# Substitutions in a minibinder against a bacterial VOC domain-containing protein

The target was a bacterial VOC domain-containing protein.

Target sequence: MEREETERVNITRINHAAVNVLGKVEEAHDFYTKLLGLPQVPIQLPGQPPVMESDIGFWVEQHGVQLHVIGREPMGGTPDPTQTHVSWYVEDIDEVTRKLEAQNIESRVMGEGQARIIWVLDPAGNIVEFQQDPEC

Starting minibinder: QRRRRRRRRFTRREIFEIQRQLYNFFFYYMPPDGSDAAGMTEEDVQNLVDFLKQYGDAVDSDDLEDIAQDYLETGDPEQFMQDLSRALFQ

Predicted starting complex, target first:
């Protein structure tokens, strides 16, 4: 049998990528919005109007995929979600938990239920984030 | 308060949107590990609480204010986020 599975395990689409540029937010802004020409989009924070200008960073978006440019000191811990990472939407976040546990892969989790966010390290130590695809 | 016991449930869409916004808030305002710096100002906390109060038919606004006050007294952002998650999603 092939685990075909089934849809419960599949990556559905990329969610976003993030890079931490620390105190180089202005230089990074020139790099991403001018050299690379990526359109800037507002940061979505609760209780505030959308934020285009911020000392803490900025977002750019091309073809429905965002890059989050982070301009802060690392939060710490392992994995550290404030460091450079790629985020994936998954069809079933509970299956991700089961697979990670079955393979003894340590994870960091924020939140509860289907809206929780999971971070792991890949075998080379890069940070990978999973979120439940809200379309599923 | 009577509203506490008859709250509607959040829709699935609301849960994901709220959690995404809370993640962004936590992500941008958590202080570095081992830092004495307050991660969130009083204004930041109040802005978040005001945002959540728009869901006052699903979450008890008095609970949100209590959680905000506890954070302003303790400065513990992880406890704040845990308390919010509990109040929102029970």
């Amino acid at each position: 049998m092939e685990r075909e599975e089934t849809e419960r395990v599949n990556i559905t689409r990329i969610n976003h990528a993030a890079v931490n540029v620390l105190g180089k937010v202005e230089e990074a802004h020139d790099f991403y919005t001018k050299l690379l020409g990526l359109p800037q989009v507002p940061i979505q924070l609760p209780g505030q109007p959308p934020v285009m200008e911020s000392d803490i960073g900025f977002w750019v978006e091309q073809h429905g995929v965002q890059l989050h440019v982070i301009g802060r000191e690392p939060m710490g811990g392992t994995p550290d979600p404030t460091q450079t990472h790629v985020s994936w939407y998954v069809e079933d976040i509970d299956e991700v938990t089961r697979k990670l546990e079955a393979q003894n892969i340590e994870s960091r989790v924020m939140g509860e239920g289907q809206a929780r966010i999971i971070w792991v390290l890949d075998p080379a130590g890069n940070i990978v984030e999973f979120q439940q695809d809200p379309e599923c | 308060q009577r509203r506490r016991r008859r709250r509607r449930r959040f829709t699935r869409r609301e849960i994901f949107e709220i959690q995404r916004q809370l993640y962004n808030f936590f992500f941008y305002y958590m202080p570095p590990d081992g830092s004495d710096a307050a991660g969130m100002t009083e204004e930041d906390v109040q802005n978040l609480v005001d945002f959540l109060k728009q869901y006052g038919d699903a979450v008890d606004s008095d609970d949100l204010e209590d959680i905000a006050q506890d954070y302003l007294e303790t400065g513990d952002p992880e406890q704040f986020m845990q308390d919010l998650s509990r109040a929102l999603f029970q």

Every structure and effect on binding described here was a computed estimate, plausible but never measured.

## Step 1: R12->N

In the binder's first helix, R12 hydrogen-bonded to the target's Q114 and to the backbone of its P134 and C136. R12->N was predicted to leave affinity about as it was, so the starting design remained the running best.

The shorter asparagine only grazed the target's P134, and the binder's F16 drew away from the target's Q114 and A115. The arginine's hydrogen bonds apparently added little, as is common where water can replace them.

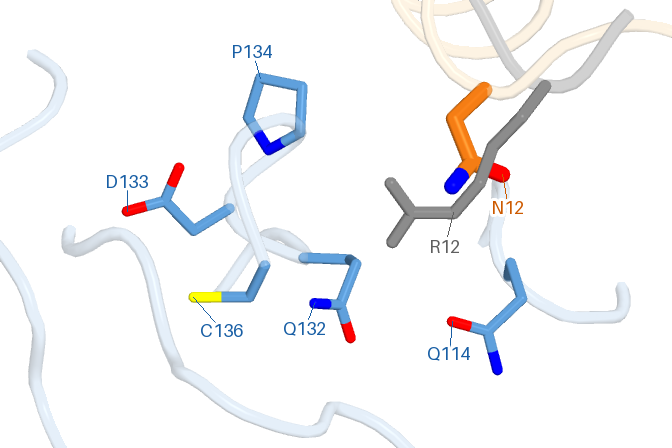
R12->N beside the target's Q114, P134 and C136, with the old side chain gray, the new one orange and target residues blue. Throughout, dashed lines are the polar contacts of just the one model drawn; the text goes by what most predictions agree on, which may be fewer bonds.

## Step 2: Y29->M

At the far end of the same helix, Y29 hydrogen-bonded to the target's Q48. Adding Y29->M to the binder made predicted binding tighter, and it was carried forward.

Methionine lay against L45 in a target loop, which the binder's Q21 now reached too. The binder's Y23 traded its hydrogen bond with the target's E129 for bonds to the backbone of M110 and G111. Covering a greasy leucine was probably worth more than the polar contact with Q48.

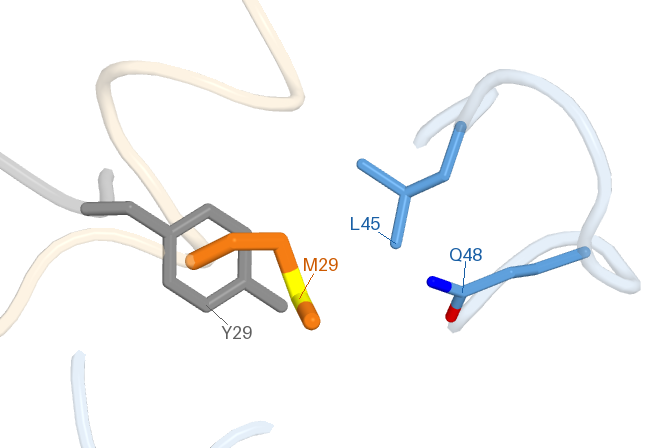
Y29->M with the target's L45 and Q48.

## Step 3: Q19->H

Midway along the first helix, Q19 rested against the target's A115. With Q19->H in place, the modelled binder engaged the target better than the running best did, and took its place.

Histidine kept the same partner, while the binder's F27 and M81 gained contact with the target's M110, and Y23 shifted a backbone-directed hydrogen bond from the target's G111 to A115. The stiffer ring may have seated the helix better, though its own contacts did not explain the gain.

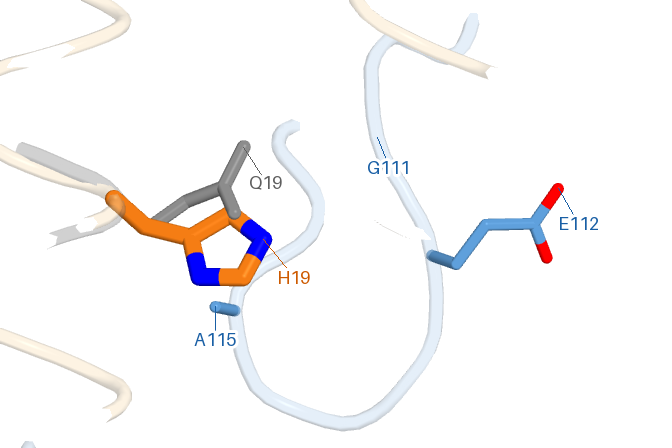
Q19->H near the target's G111, E112 and A115.

## Step 4: F27->I and S85->F

F27, in the first helix, touched the target's M75, P81, T82, M110 and W119, and its backbone hydrogen-bonded to R72. S85, in the fourth helix, met the target's G111 and hydrogen-bonded to the backbone of E112. The pair F27->I and S85->F improved predicted affinity, and both were kept.

Isoleucine nestled against the target's I70, P81 and T82 and retained the bond to R72. The new phenylalanine covered the target's M110 and G111, while the binder's H19 took over bonding to the E112 backbone. The two nonpolar side chains may have divided this surface more comfortably, but neither could be credited alone.

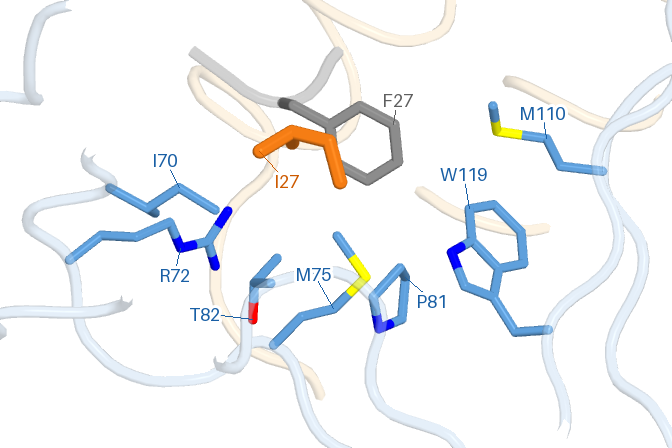
F27->I among the target's I70, R72, M75, P81, T82, M110 and W119.

## Step 5: N24->E and F25->P

In the first helix, N24 hydrogen-bonded to the backbone of the target's Q44 and touched W59, while F25 lay against P46. Adding N24->E and F25->P made predicted binding far weaker, and the pair was discarded.

The binder could no longer be placed reliably on the target. Proline disrupts a helix's backbone hydrogen bonds, and glutamate cannot donate a hydrogen bond as asparagine can, so either might have been responsible.

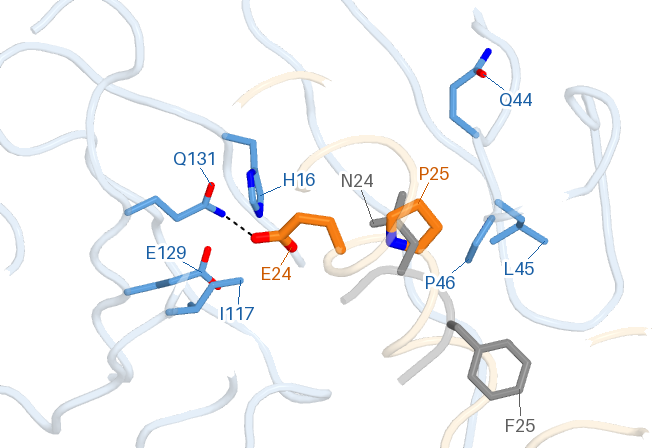
N24->E and F25->P near the target's Q44, L45, P46 and E129.

## Step 6: I15->F

I15, early in the first helix, only brushed the target's A115. With I15->F in place, the target was predicted to be engaged about as well as by the running best, which stood.

The ring reached the target's Q114 and A115, but the binder's F16 lost those same partners and R12 lost its bond to Q114. Despite some new contacts nearby, one aromatic side chain seemed mostly to displace another.

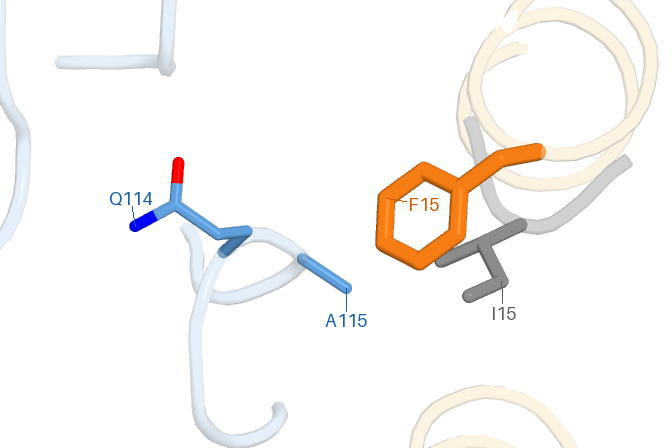
I15->F with the target's Q114 and A115.

## Step 7: Y28->G

Late in the first helix, Y28 sat among the target's I43, I56 and I70 and hydrogen-bonded to W59 and the backbone of V69. Y28->G sharply weakened predicted affinity and was not kept.

No dependable bound arrangement emerged. Tyrosine had offered a ring for the nonpolar pocket and a hydroxyl for its polar groups. Glycine presumably left the pocket empty and may also have loosened the helix.

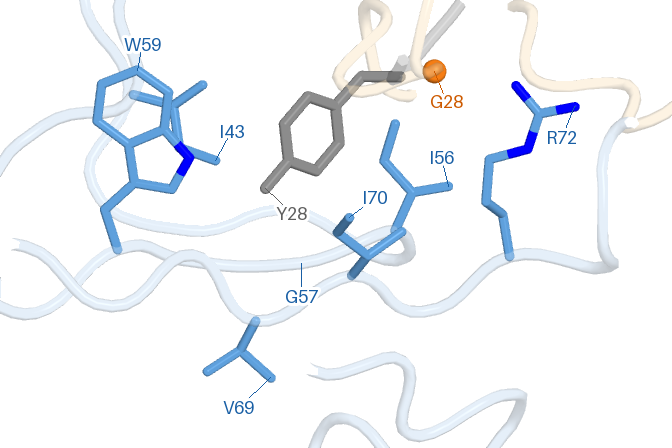
Y28->G among the target's I43, I56, W59, V69 and I70.

## Step 8: R12->M and F25->I

The binder's R12 hydrogen-bonded to the target's Q114 and the P134 backbone, and F25 leaned on the target's P46. Adding R12->M and F25->I made computed binding much weaker, so both were dropped.

Methionine scarcely reached Q114, whereas isoleucine still met P46. Since asparagine had been tolerated at position 12, suspicion fell more on isoleucine, whose branched shape may fit poorly against proline. The contacts themselves did not account for so large a loss.

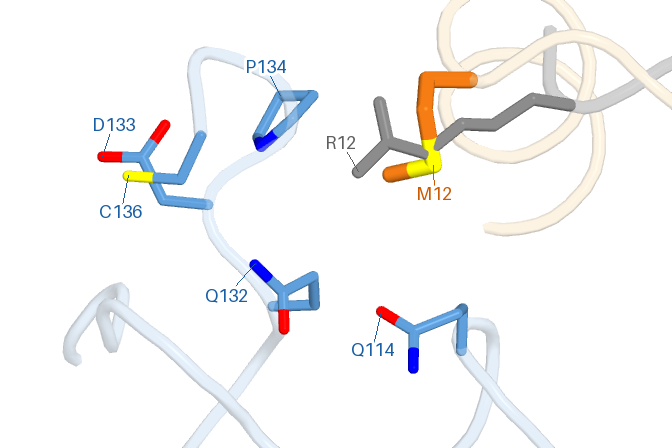
R12->M beside the target's Q114, P134 and C136.

## Step 9: M30->Y and F85->S

M30, in the loop after the first helix, touched the target's M75 and hydrogen-bonded through its backbone to R72. The binder's F85 covered the target's M110 and G111. With M30->Y and F85->S in place, predicted engagement was worse than for the running best, which was retained.

Tyrosine preserved the methionine's contacts, but serine merely skimmed the target's E112, and the binder's H19 lost its bond to that residue's backbone. Uncovering M110 was the likelier cost, although the tyrosine could have contributed.

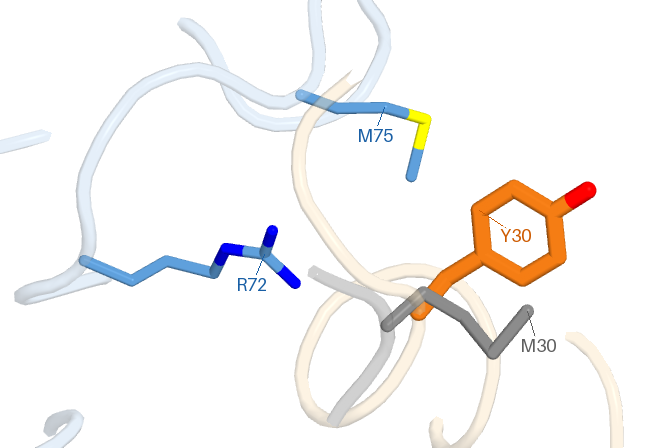
M30->Y with the target's R72 and M75.

## Step 10: R12->Q and F25->M

The binder's R12 was still bonded to the target's Q114 and P134, with F25 against P46. R12->Q and F25->M left predicted affinity roughly unchanged, and the running best stayed.

Glutamine made only glancing contact with Q114, again suggesting that the arginine's bonds were dispensable. Methionine maintained contact with P46, so an aromatic ring did not appear essential there. Its flexible, unbranched chain may have adapted where isoleucine could not.

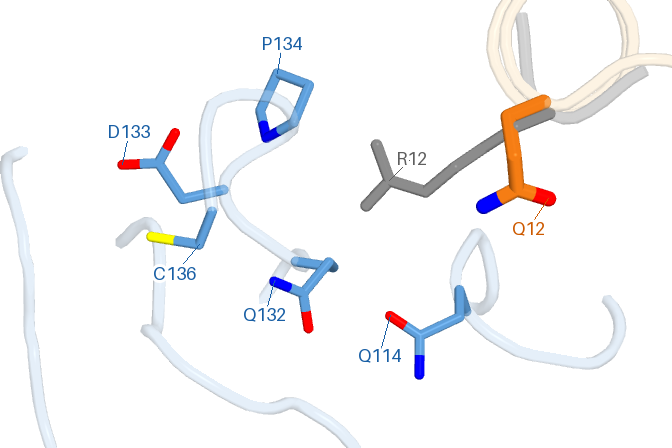
R12->Q beside the target's Q114, P134 and C136.

## Step 11: Q21->M and P32->A

Q21, in the first helix, touched the target's Q44 and P46, while P32, in the following loop, lightly brushed the target from R72 to M75. Adding Q21->M and P32->A tightened predicted binding, giving a new running best.

Methionine added the target's L45 to the glutamine's partners, and alanine remained peripheral. Greater nonpolar coverage of L45 was a plausible explanation, though a more flexible binder loop might also have helped.

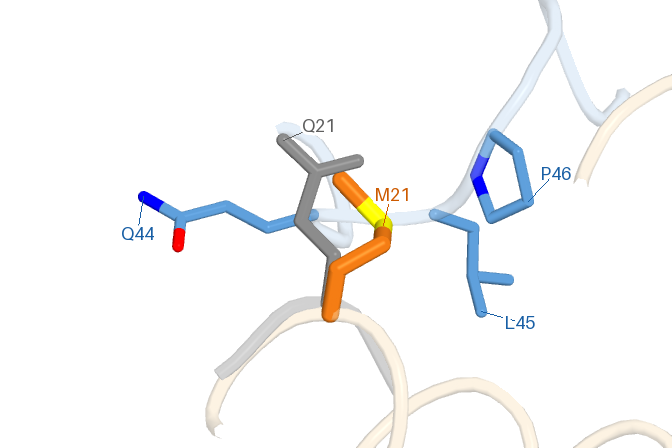
Q21->M with the target's Q44, L45 and P46.

## Step 12: F25->Y and M30->E

The binder's F25 rested on the target's P46, and M30 contacted the target's M75 and R72. With F25->Y and M30->E in place, the model engaged the target less well than the running best, and neither was adopted.

Tyrosine stayed on P46, but glutamate left M75, lost the backbone bond and only grazed the target's I56 and R72. The binder's M29 bonded to R72 instead. Glutamate formed no salt bridge with that arginine, so it probably gave up nonpolar contact for little return, though the tyrosine's share was unknown.

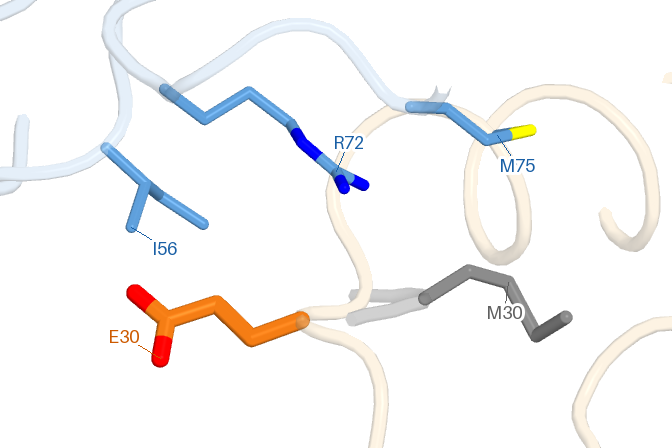
M30->E near the target's I56, R72 and M75.

## Step 13: I27->N and F85->L

The binder's I27 fitted against the target's I70, P81 and T82, and F85 spanned the target's M110 and G111. I27->N with F85->L greatly weakened predicted affinity, and the pair was set aside.

Asparagine held on to T82 and the backbone bond to R72 but lost I70 and P81. Leucine reached only M110. Both covered less of the target, and a polar amide in the largely nonpolar site at position 27 may have been especially costly.

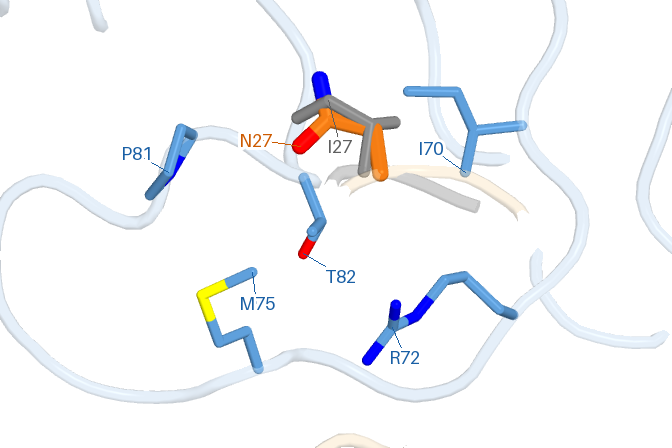
I27->N among the target's I70, R72, M75, P81 and T82.

## Step 14: M21->D and F85->N

The binder's M21 stretched along the target's Q44, L45 and P46, while F85 lay over M110 and G111. Adding M21->D and F85->N made predicted binding weaker, leaving the running best in place.

Aspartate retained only P46, and asparagine hardly met G111. Each put a short polar group where a larger nonpolar one had been, probably exposing the target's L45 and M110. Their separate costs could not be told apart.

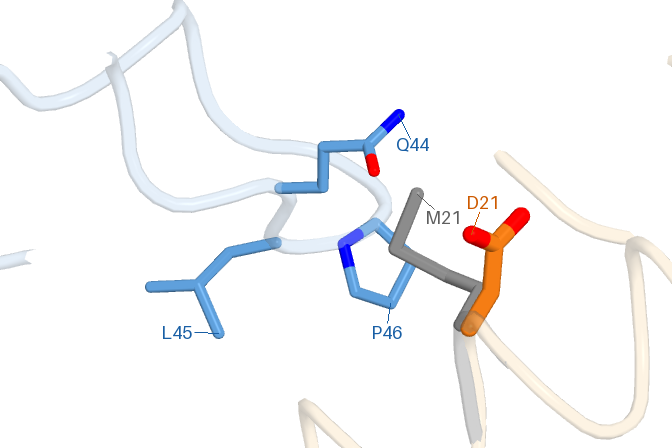
M21->D with the target's Q44, L45 and P46.

## Step 15: I27->Y and Y28->V

The binder's I27 contacted the target's I70, P81 and T82. Next to it, Y28 was surrounded by the target's I43, L45, I56, W59 and I70, with hydrogen bonds to W59 and the V69 backbone. With I27->Y and Y28->V in place, computed engagement fell far below that of the running best, and both were rejected.

Valine touched only L45. The new tyrosine reached W59 and I70 and bonded to the P81 backbone, while the binder's Y23 lost contact with the target's H16, H85 and E129. A tyrosine one position earlier apparently could not make up for the vacated pocket, and may have disturbed Y23.

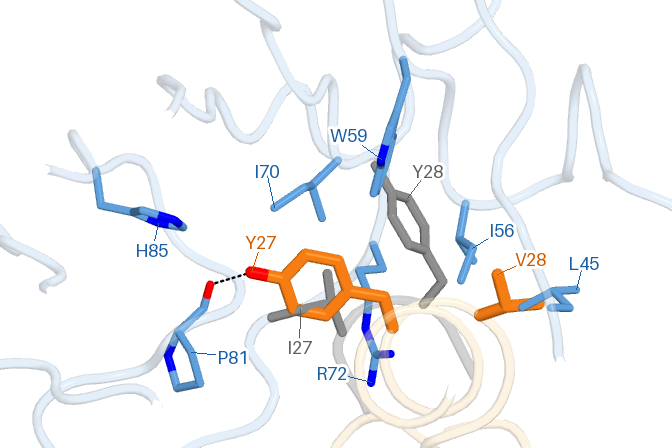
I27->Y and Y28->V among the target's L45, I56, W59, I70, P81 and H85.

## Step 16: R12->K and I27->F

The binder's R12 hydrogen-bonded to the target's Q114 and the P134 backbone, and I27 sat against I70, P81 and T82. R12->K with I27->F weakened predicted affinity by a wide margin and was not carried forward.

Lysine lost the hydrogen bonds, while phenylalanine kept all the isoleucine's partners. Earlier tolerance at position 12 pointed toward the ring, which may have fitted less well with the binder's F85 present. The contacts, however, did not explain the size of the drop.

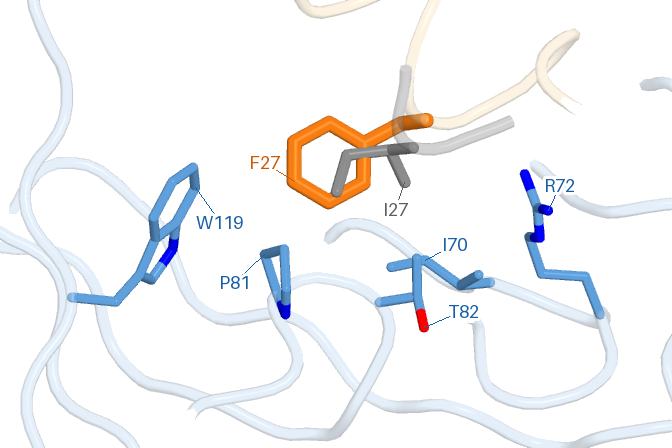
I27->F among the target's I70, R72, P81, T82 and W119.

## The resulting design

The best design overall came from step 11 and carried Q19->H, Q21->M, F27->I, Y29->M, P32->A and S85->F. It was predicted to bind far better than the starting design, with a confidently modelled interface.

Final sequence: QRRRRRRRRFTRREIFEIHRMLYNFFIYMMPADGSDAAGMTEEDVQNLVDFLKQYGDAVDSDDLEDIAQDYLETGDPEQFMQDLFRALFQ

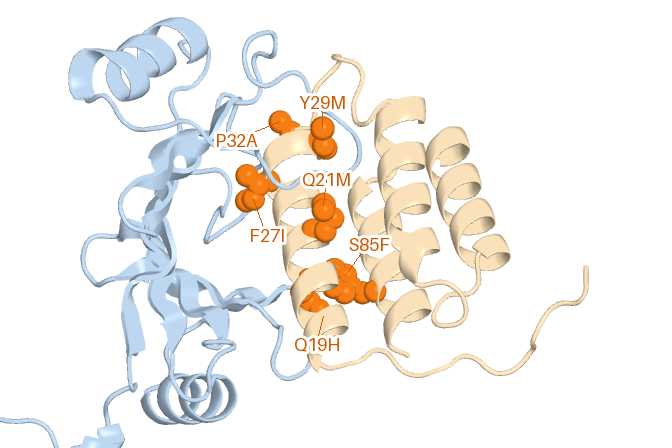
The whole final complex, with the target pale blue, the binder pale orange and side chains that differ from the start as orange spheres.

## What this target wants from a binder

The predictions favored an intact first helix anchored by tyrosine at binder position 28, its ring among the target's I43, I56 and I70 and its hydroxyl near W59 and V69. Beside it, they favored isoleucine at 27 against the target's I70, P81 and T82. The binder's Y23 and N24 added hydrogen bonds and F16 and F26 added nonpolar contact, though none was varied alone.

Around that core, they favored methionines at binder positions 21 and 29 over the target's L45, phenylalanine or methionine at 25 against P46, methionine at 30 against M75, histidine at 19 beside A115, and phenylalanine at 85 over M110 and G111. Position 12 accepted asparagine or glutamine, and extra bulk at 15 brought no clear gain.

They disfavored shrinking Y28, proline or isoleucine at 25, asparagine or a return to an aromatic ring at 27, and short or charged polar side chains at 21, 30 and 85. Apart from Y28->G, these warnings came from paired substitutions, so the blame on any one position remained an inference.